The target is the DUF1579 domain-containing protein from Chthoniobacterales bacterium.

Target sequence: MKTIPLILAALLFNSEAFAQSPSPAGSATPSPTPACDGAEFRQFDFWLGKWKVTLPQGPQVGTSEITRQAEGCAIREQWTAASGKGGLSINYYDPANRQWHQDWVGGDGTILHLHGGMKEGAMVLSDESKGSSGAPRNRITFTPMPDGKVKQEWSISKDRGQTWETSFLGVYEKQP

Starting antibody Fv, numbered sequentially along each chain: VH: QVQLVQSGAEVKKPGESVKVSCKASGYTFSFHKTHWVRQAPGQGLEWMGWIFPFFDLTQYNEKFKGRVTITADKSTSTAYMELSSLRSEDTAVYYCARFLEGLDYWGQGTTVTVSS VL: DIQMTQSPSSLSASVGDRVTITCKASQNIGNNLAWYQQKPGKAPKLLISSANTRQSGVPSRFSGSGSGTDFTLTISSLQPEDFATYFCQQSDKGPYTFGQGTKVEIK

This is the structural model for those sequences.
Amino acid sequence: MKTIPLILAALLFNSEAFAQSPSPAGSATPSPTPACDGAEFRQFDFWLGKWKVTLPQGPQVGTSEITRQAEGCAIREQWTAASGKGGLSINYYDPANRQWHQDWVGGDGTILHLHGGMKEGAMVLSDESKGSSGAPRNRITFTPMPDGKVKQEWSISKDRGQTWETSFLGVYEKQP
Amino acid sequence: QVQLVQSGAEVKKPGESVKVSCKASGYTFSFHKTHWVRQAPGQGLEWMGWIFPFFDLTQYNEKFKGRVTITADKSTSTAYMELSSLRSEDTAVYYCARFLEGLDYWGQGTTVTVSS
Amino acid sequence: DIQMTQSPSSLSASVGDRVTITCKASQNIGNNLAWYQQKPGKAPKLLISSANTRQSGVPSRFSGSGSGTDFTLTISSLQPEDFATYFCQQSDKGPYTFGQGTKVEIK
């Protein structure tokens, strides 16, 4: 029994297969968009670099190396005092709560947890008052300066954030 | 509640050393500079130096460089000032004080008498 | 070093008098100036920070003014407890020098 195929006509209809060839993009897909490339993740980039830290109008008191980590999702500081003692911090923007966070760990076991964000061109990070006694709040402000330096101001509030008094002032200056 | 309590009076001979302690309470010791200031009998106030324990930083008055050492023990919230090679002109009351936009809390003072 | 010069070195006054003490810095220190009160046998007490900021618990008769190189402590109506020695101190650049003091005595 001859079934001469009109299948030949079906094969002719498959000639558009050349026009419908699989997308070549399957194996050559572009790299995915980096998870932390939004503008918010770059807000602290002014702090990146290798720095000497000085007192205003005073001597060098240490060095800090600040590097981008985790494919741009975090910034790490390695602090070294002139004494050789040190500490580190991890700094990151959390898009879930839209805050920057810093976690500091000193070589002496000191721990500090700060949060906040950019305010008027400065990174402003603070803790919460501890306990019901209204323990003083800490605030550290990093201000980029026109000459490429970064000012760090440590302020303390005795009145639950109503007023702030400076405890320490340091300046980050680029190392050669 | 903020309090600075200093060690007791000392009598020394020339050439000896003295180490004065300053125990802090009622605040986070390492988040503040602690300054040392002295006052000779009938005289004004003389700044000696400070320590900022958080960064392990010190600054000294050059008048005392080589003779003064300021240290801190964060675990006991205590600052120390050691003055070596004592002279009769080092007879004074020695104060520690906390810094917050000024020396807002002071220890009670430690009298050091240097006599031959 | 930044020299801090107080004027006068001493003064005599009566209860109720207005007292003015000046402090001059040898260079511009901005507002980095504090005033202290010291009574005999006692540690100094901070009255004023940042040139004009009165500390908590300090009576309103005490006020500070000035910036740059010239600073003033004013006691608007002297009280019996105000007879003491007053010191200024700069905190702009180490060494953080004090003025020589101003002794306020009963007339």

All structures and binding outcomes here are computed predictions, not laboratory measurements.

What does changing heavy-chain phenylalanine 31 to tryptophan do to predicted affinity?

Prediction: It reduces it sharply, so the starting design remains the baseline. In CDR-H1, Phe31 rests against target Leu112, Asn138 and Trp154, and its backbone hydrogen-bonds to target Ser167. The variant has no reliable placement, though the larger ring may simply not fit.

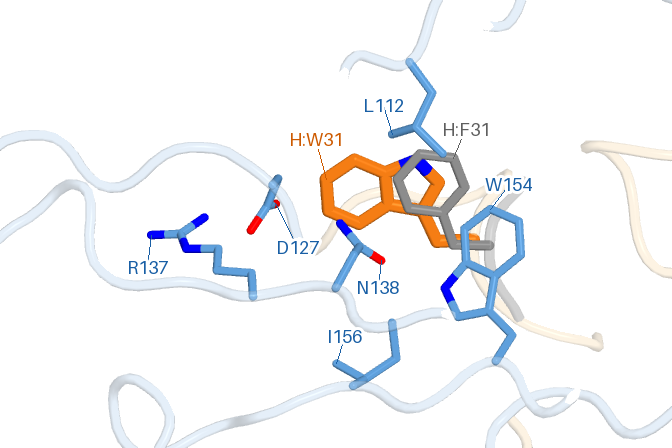
Heavy-chain phenylalanine 31 (gray) to tryptophan (orange), with target residues including Leu112, Asn138 and Trp154 in blue. Only one of the repeated predictions is pictured each time, with dashes for its possible hydrogen bonds; the text counts only contacts that most of the models share.

Would changing heavy-chain leucine 100 to phenylalanine give a better predicted binder?

Prediction: No, a far worse one. Leu100 in CDR-H3 lies against target Ile156, Lys158, Glu165 and Ser167. The variant's contacts are uncertain, but a rigid ring could crowd these neighbours.

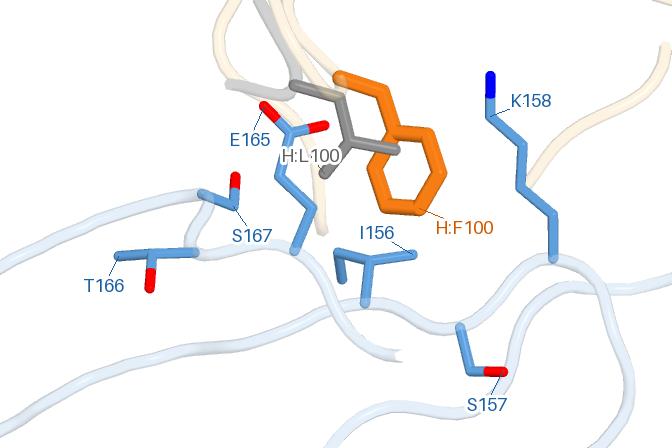
Heavy-chain leucine 100 to phenylalanine, with target Ile156, Lys158, Glu165 and Ser167.

Would two heavy-chain replacements, tryptophan 50 to isoleucine and aspartate 56 to glutamate, disrupt modelled binding?

Prediction: Yes, severely. In CDR-H2, Trp50 touches target Leu55, while Asp56 hydrogen-bonds to target Ser83 and meets Lys85. No dependable complex emerges, and either the lost ring or the longer acid could be responsible.

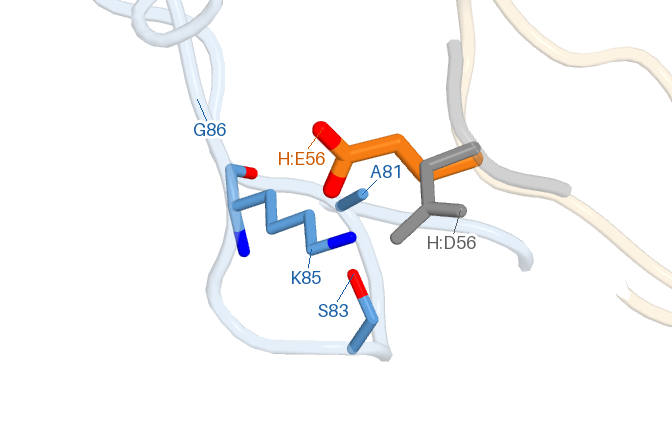
Heavy-chain aspartate 56 to glutamate, overlaid on the baseline pose, with target Ser83 and Lys85.

How does heavy-chain phenylalanine 52 to leucine affect expected affinity?

Prediction: It lowers it greatly. Phe52 in CDR-H2 sits against target Trp154 and Phe168. The variant cannot be placed reliably, but since leucine is also hydrophobic, the ring's size or shape probably matters.

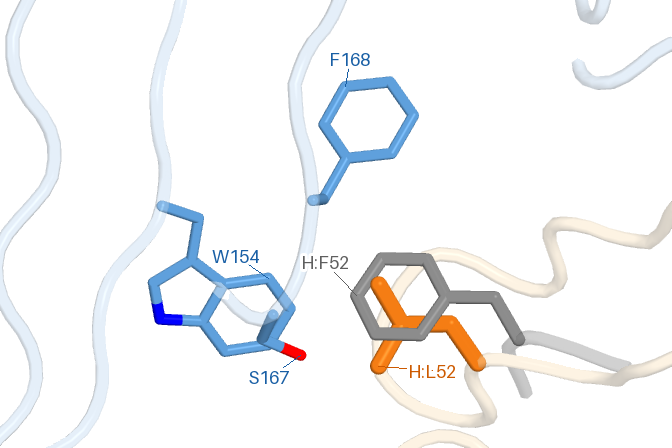
Heavy-chain phenylalanine 52 to leucine, with target Trp154, Ser167 and Phe168.

Would light-chain aspartate 92 to asparagine be expected to make a better binder?

Prediction: Yes, a far better one, and it becomes the baseline. Asp92 in CDR-L3 only grazes target Pro56 and Gln57, and Asn92 just brushes Gln57. Heavy-chain Lys33 and Glu101 stop resting against target Phe168 and Thr166, respectively. Removing a negative charge may help, but the contacts do not explain the gain.

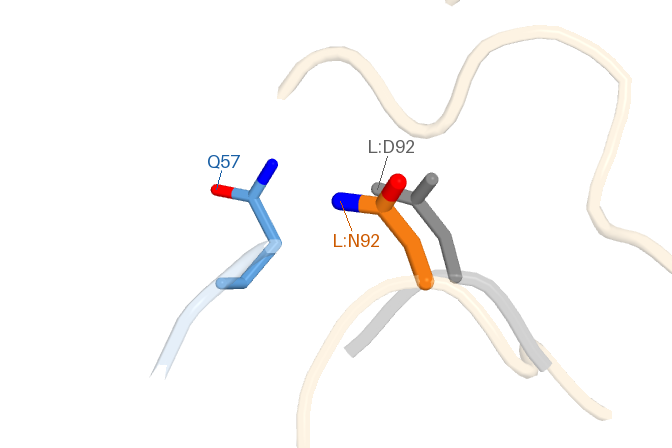
Light-chain aspartate 92 to asparagine, with target Gln57.

On this new baseline, would heavy-chain phenylalanine 52 to leucine disrupt predicted binding?

Prediction: Yes, severely again. The ring that meets target Trp154 and Phe168 is gone, and the complex is uncertain. Light-chain Asn92 apparently cannot compensate.

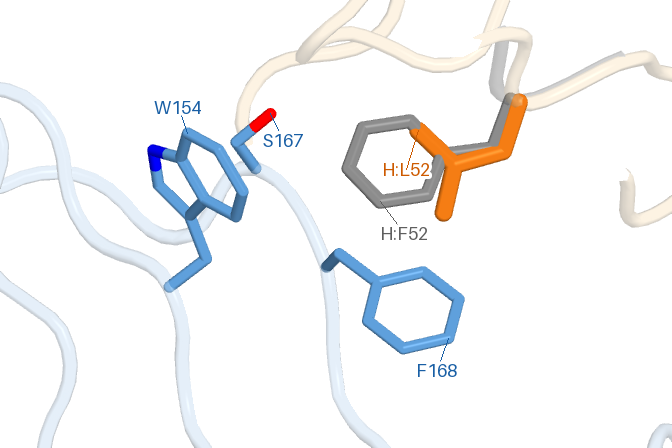
Heavy-chain phenylalanine 52 to leucine, overlaid on the baseline pose, with target Trp154 and Phe168.

What does heavy-chain arginine 98 to leucine do to computed affinity?

Prediction: It reduces it steeply. Arg98 in CDR-H3 lies near target Lys158, another positive charge, yet removing that repulsion leaves no trustworthy pose. The contacts do not explain this; arginine may support the loop's shape.

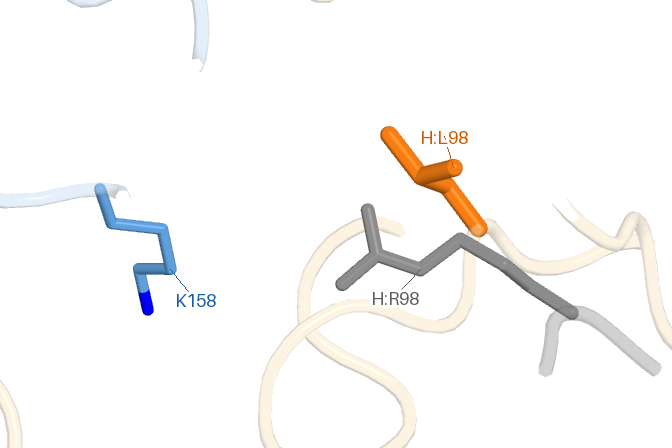
Heavy-chain arginine 98 to leucine, with target Lys158.

Would combining heavy-chain aspartate 56 to asparagine with heavy-chain leucine 100 to isoleucine yield a better predicted binder?

Prediction: No, a much worse one. The first replacement removes a negative charge beside target Ser83 and Lys85, and the second moves a side-chain branch beside target Ile156. The new contacts are unresolved, and neither replacement can be blamed alone.

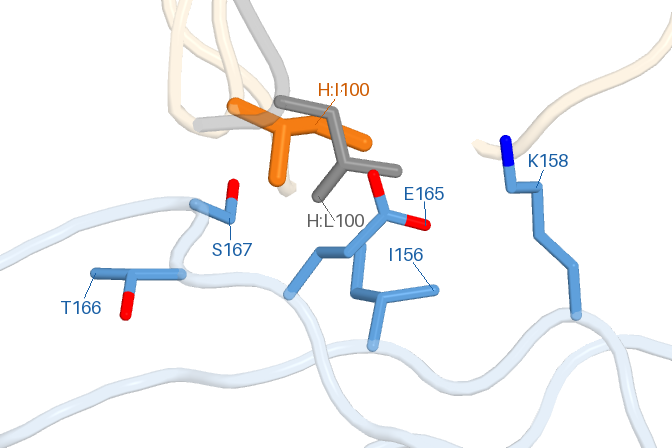
Heavy-chain leucine 100 to isoleucine, overlaid on the baseline pose, with target Ile156, Lys158 and Glu165.

Would heavy-chain glutamate 101 to serine disrupt modelled binding?

Prediction: No, it enhances it, and Ser101 joins the baseline. Glu101 in CDR-H3 holds a negative charge near target Glu165. Serine still touches Glu165, keeps the backbone-to-backbone hydrogen bond with target Thr166, and adds a side-chain bond to that residue's backbone. Both the new bond and the relief of repulsion plausibly contribute.

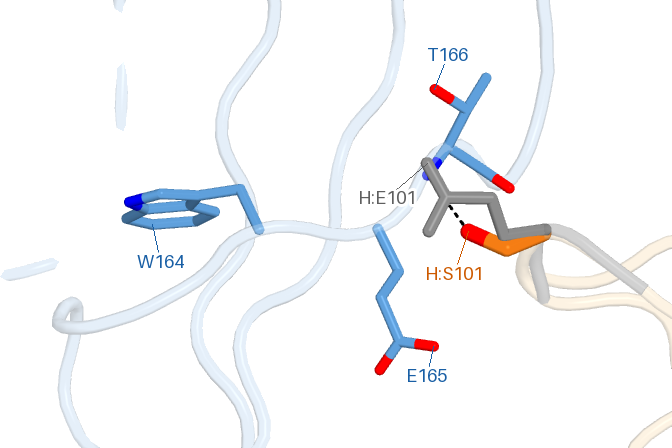
Heavy-chain glutamate 101 to serine, with target Trp164, Glu165 and Thr166.

What happens to predicted affinity with heavy-chain histidine 32 to tyrosine?

Prediction: It falls. Both side chains at this CDR-H1 position touch target Ile156. However, heavy-chain Phe99 loses its contact with target Ser167, and heavy-chain Ser101 its side-chain bond to target Thr166, suggesting that the larger ring nudges CDR-H3.

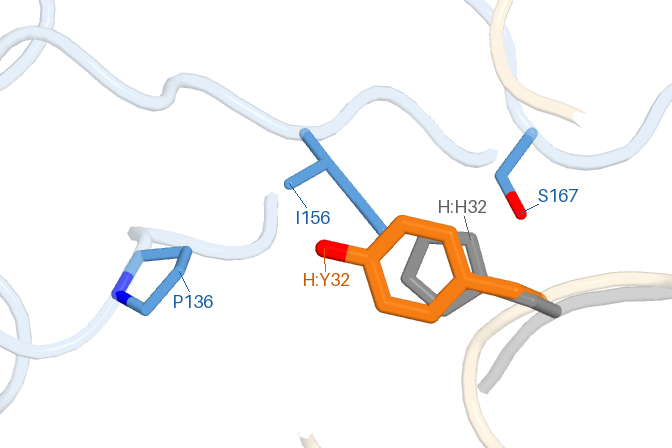
Heavy-chain histidine 32 to tyrosine, with target Pro136, Ile156 and Ser167.

Is heavy-chain phenylalanine 31 to methionine expected to give a better binder than the baseline?

Prediction: No, a far worse one. Methionine keeps the contact with target Trp154 and the backbone bond to Ser167, but loses Asn138. Heavy-chain Phe54 and Phe99 also lose contact with target Thr110 and Ser167, respectively. Since tryptophan fares badly too, this site seems to favor phenylalanine's particular shape.

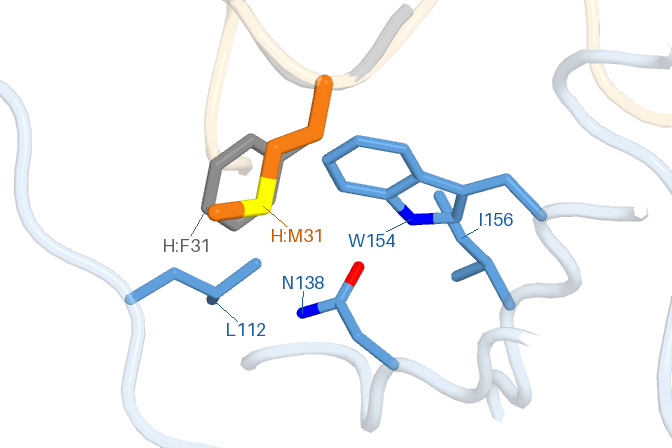
Heavy-chain phenylalanine 31 to methionine, with target Leu112, Asn138 and Trp154.

Would heavy-chain phenylalanine 54 to valine disturb computed binding?

Prediction: No, it looks about the same, and the baseline keeps Phe54. This CDR-H2 ring meets target Trp104, Thr110, Leu112 and Trp154, whereas valine reaches only Thr110 and Trp154. New hydrogen bonds may compensate, linking the heavy-chain Phe55 backbone to target Trp79 and heavy-chain framework Lys74 to target Thr110.

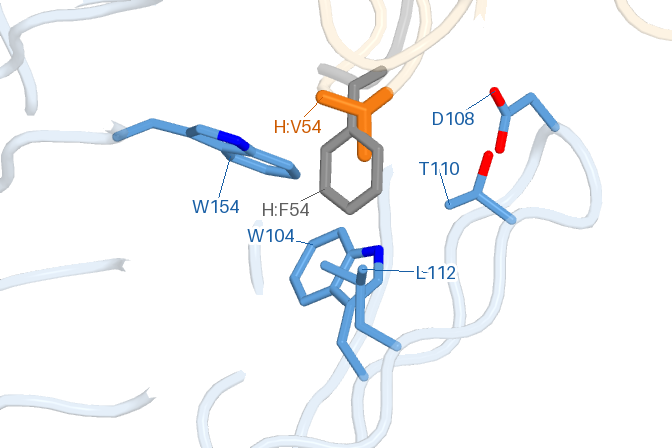
Heavy-chain phenylalanine 54 to valine, with target Trp104, Thr110, Leu112 and Trp154.

What do heavy-chain phenylalanine 52 to arginine and light-chain asparagine 92 to aspartate together do to expected affinity?

Prediction: They reduce it drastically. Arginine puts a charge where a ring meets target Trp154 and Phe168, while aspartate undoes the earlier favorable replacement near target Gln57. The variant has no convincing placement, and either change could be costly.

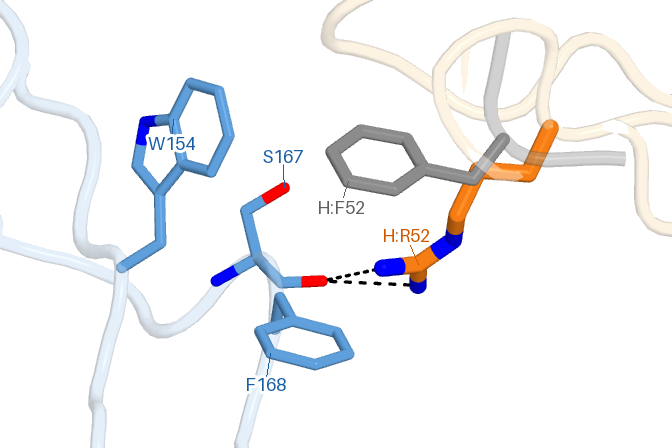
Heavy-chain phenylalanine 52 to arginine, with target Trp154, Ser167 and Phe168.

Would heavy-chain phenylalanine 99 to glutamine produce a better predicted binder?

Prediction: No, a worse one. Phe99 in CDR-H3 leans on target Ser167, which glutamine scarcely reaches. Heavy-chain Ser101 gains a hydrogen bond to target Glu165 but loses its bonds to Thr166, so the ring may help hold the loop against this target strand.

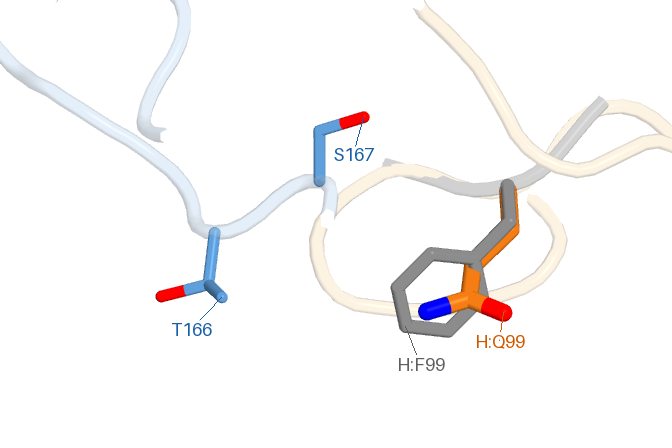
Heavy-chain phenylalanine 99 to glutamine, with target Thr166 and Ser167.

Would heavy-chain leucine 57 to isoleucine, paired with light-chain asparagine 92 to phenylalanine, disrupt modelled binding?

Prediction: No, the pair enhances it, and both enter the baseline. In CDR-H2, Ile57 keeps leucine's contacts with target Val61, Trp79 and Phe168. Light-chain Phe92 settles against target Gln57, which asparagine only skims, and the heavy-chain Phe55 backbone gains a hydrogen bond to target Trp79. A snugger fit may explain the gain, but neither replacement is tested alone.

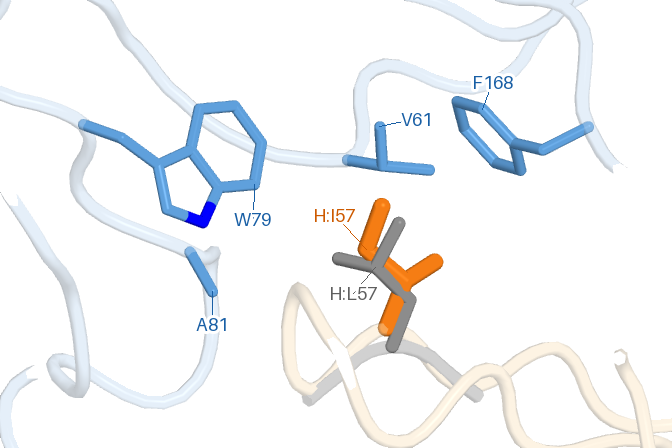
Heavy-chain leucine 57 to isoleucine, with target Val61, Trp79 and Phe168.

How does heavy-chain leucine 100 to arginine change predicted affinity?

Prediction: It reduces it. Arginine forms a salt bridge with target Glu165, but loses Ile156 and brings positive charge near Lys158. Heavy-chain Phe99 loses target Ser167, and heavy-chain Ser101 loses its contact with target Glu165 and its backbone bond to Thr166. The salt bridge apparently does not repay these costs.

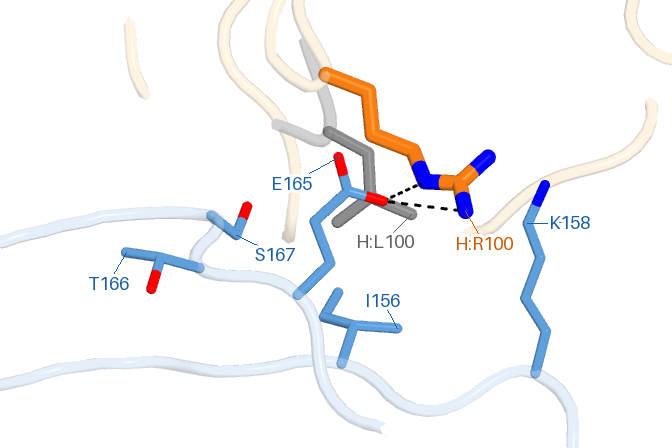
Heavy-chain leucine 100 to arginine, with target Ile156, Lys158 and Glu165.

The best design carries heavy-chain leucine 57 to isoleucine, heavy-chain glutamate 101 to serine and light-chain aspartate 92 to phenylalanine. Its interface is modelled with confidence, and it is predicted to bind far better than the starting design.

Final sequence: VH: QVQLVQSGAEVKKPGESVKVSCKASGYTFSFHKTHWVRQAPGQGLEWMGWIFPFFDITQYNEKFKGRVTITADKSTSTAYMELSSLRSEDTAVYYCARFLSGLDYWGQGTTVTVSS VL: DIQMTQSPSSLSASVGDRVTITCKASQNIGNNLAWYQQKPGKAPKLLISSANTRQSGVPSRFSGSGSGTDFTLTISSLQPEDFATYFCQQSFKGPYTFGQGTKVEIK

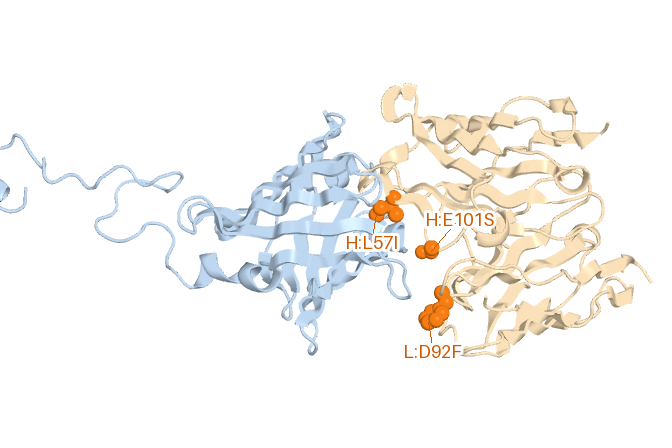
The final complex, with the target pale blue, the binder pale orange and side chains that differ from the start as orange spheres.

Against this target, the predictions favor a hydrophobic heavy-chain surface covering target Trp79, Trp154 and Phe168. Heavy-chain positions 31 and 52 prefer phenylalanine to the alternatives tried, position 57 accommodates leucine or isoleucine, and position 54 tolerates the smaller valine.

Along target Glu165 to Ser167, they favor heavy-chain Phe99, Leu100 and a small, neutral hydrogen-bonding residue at 101, with His32 and Arg98 retained. Heavy-chain Trp50 and Asp56 are sensible to keep, though they change only in paired replacements. Light-chain position 92 does better uncharged, as asparagine or, alongside heavy-chain Ile57, phenylalanine.

The predictions argue against acids at light-chain 92 and heavy-chain 101, bulkier side chains at heavy-chain 31, 32 and 100, and replacements that break CDR-H3's hydrogen bonds to target Thr166.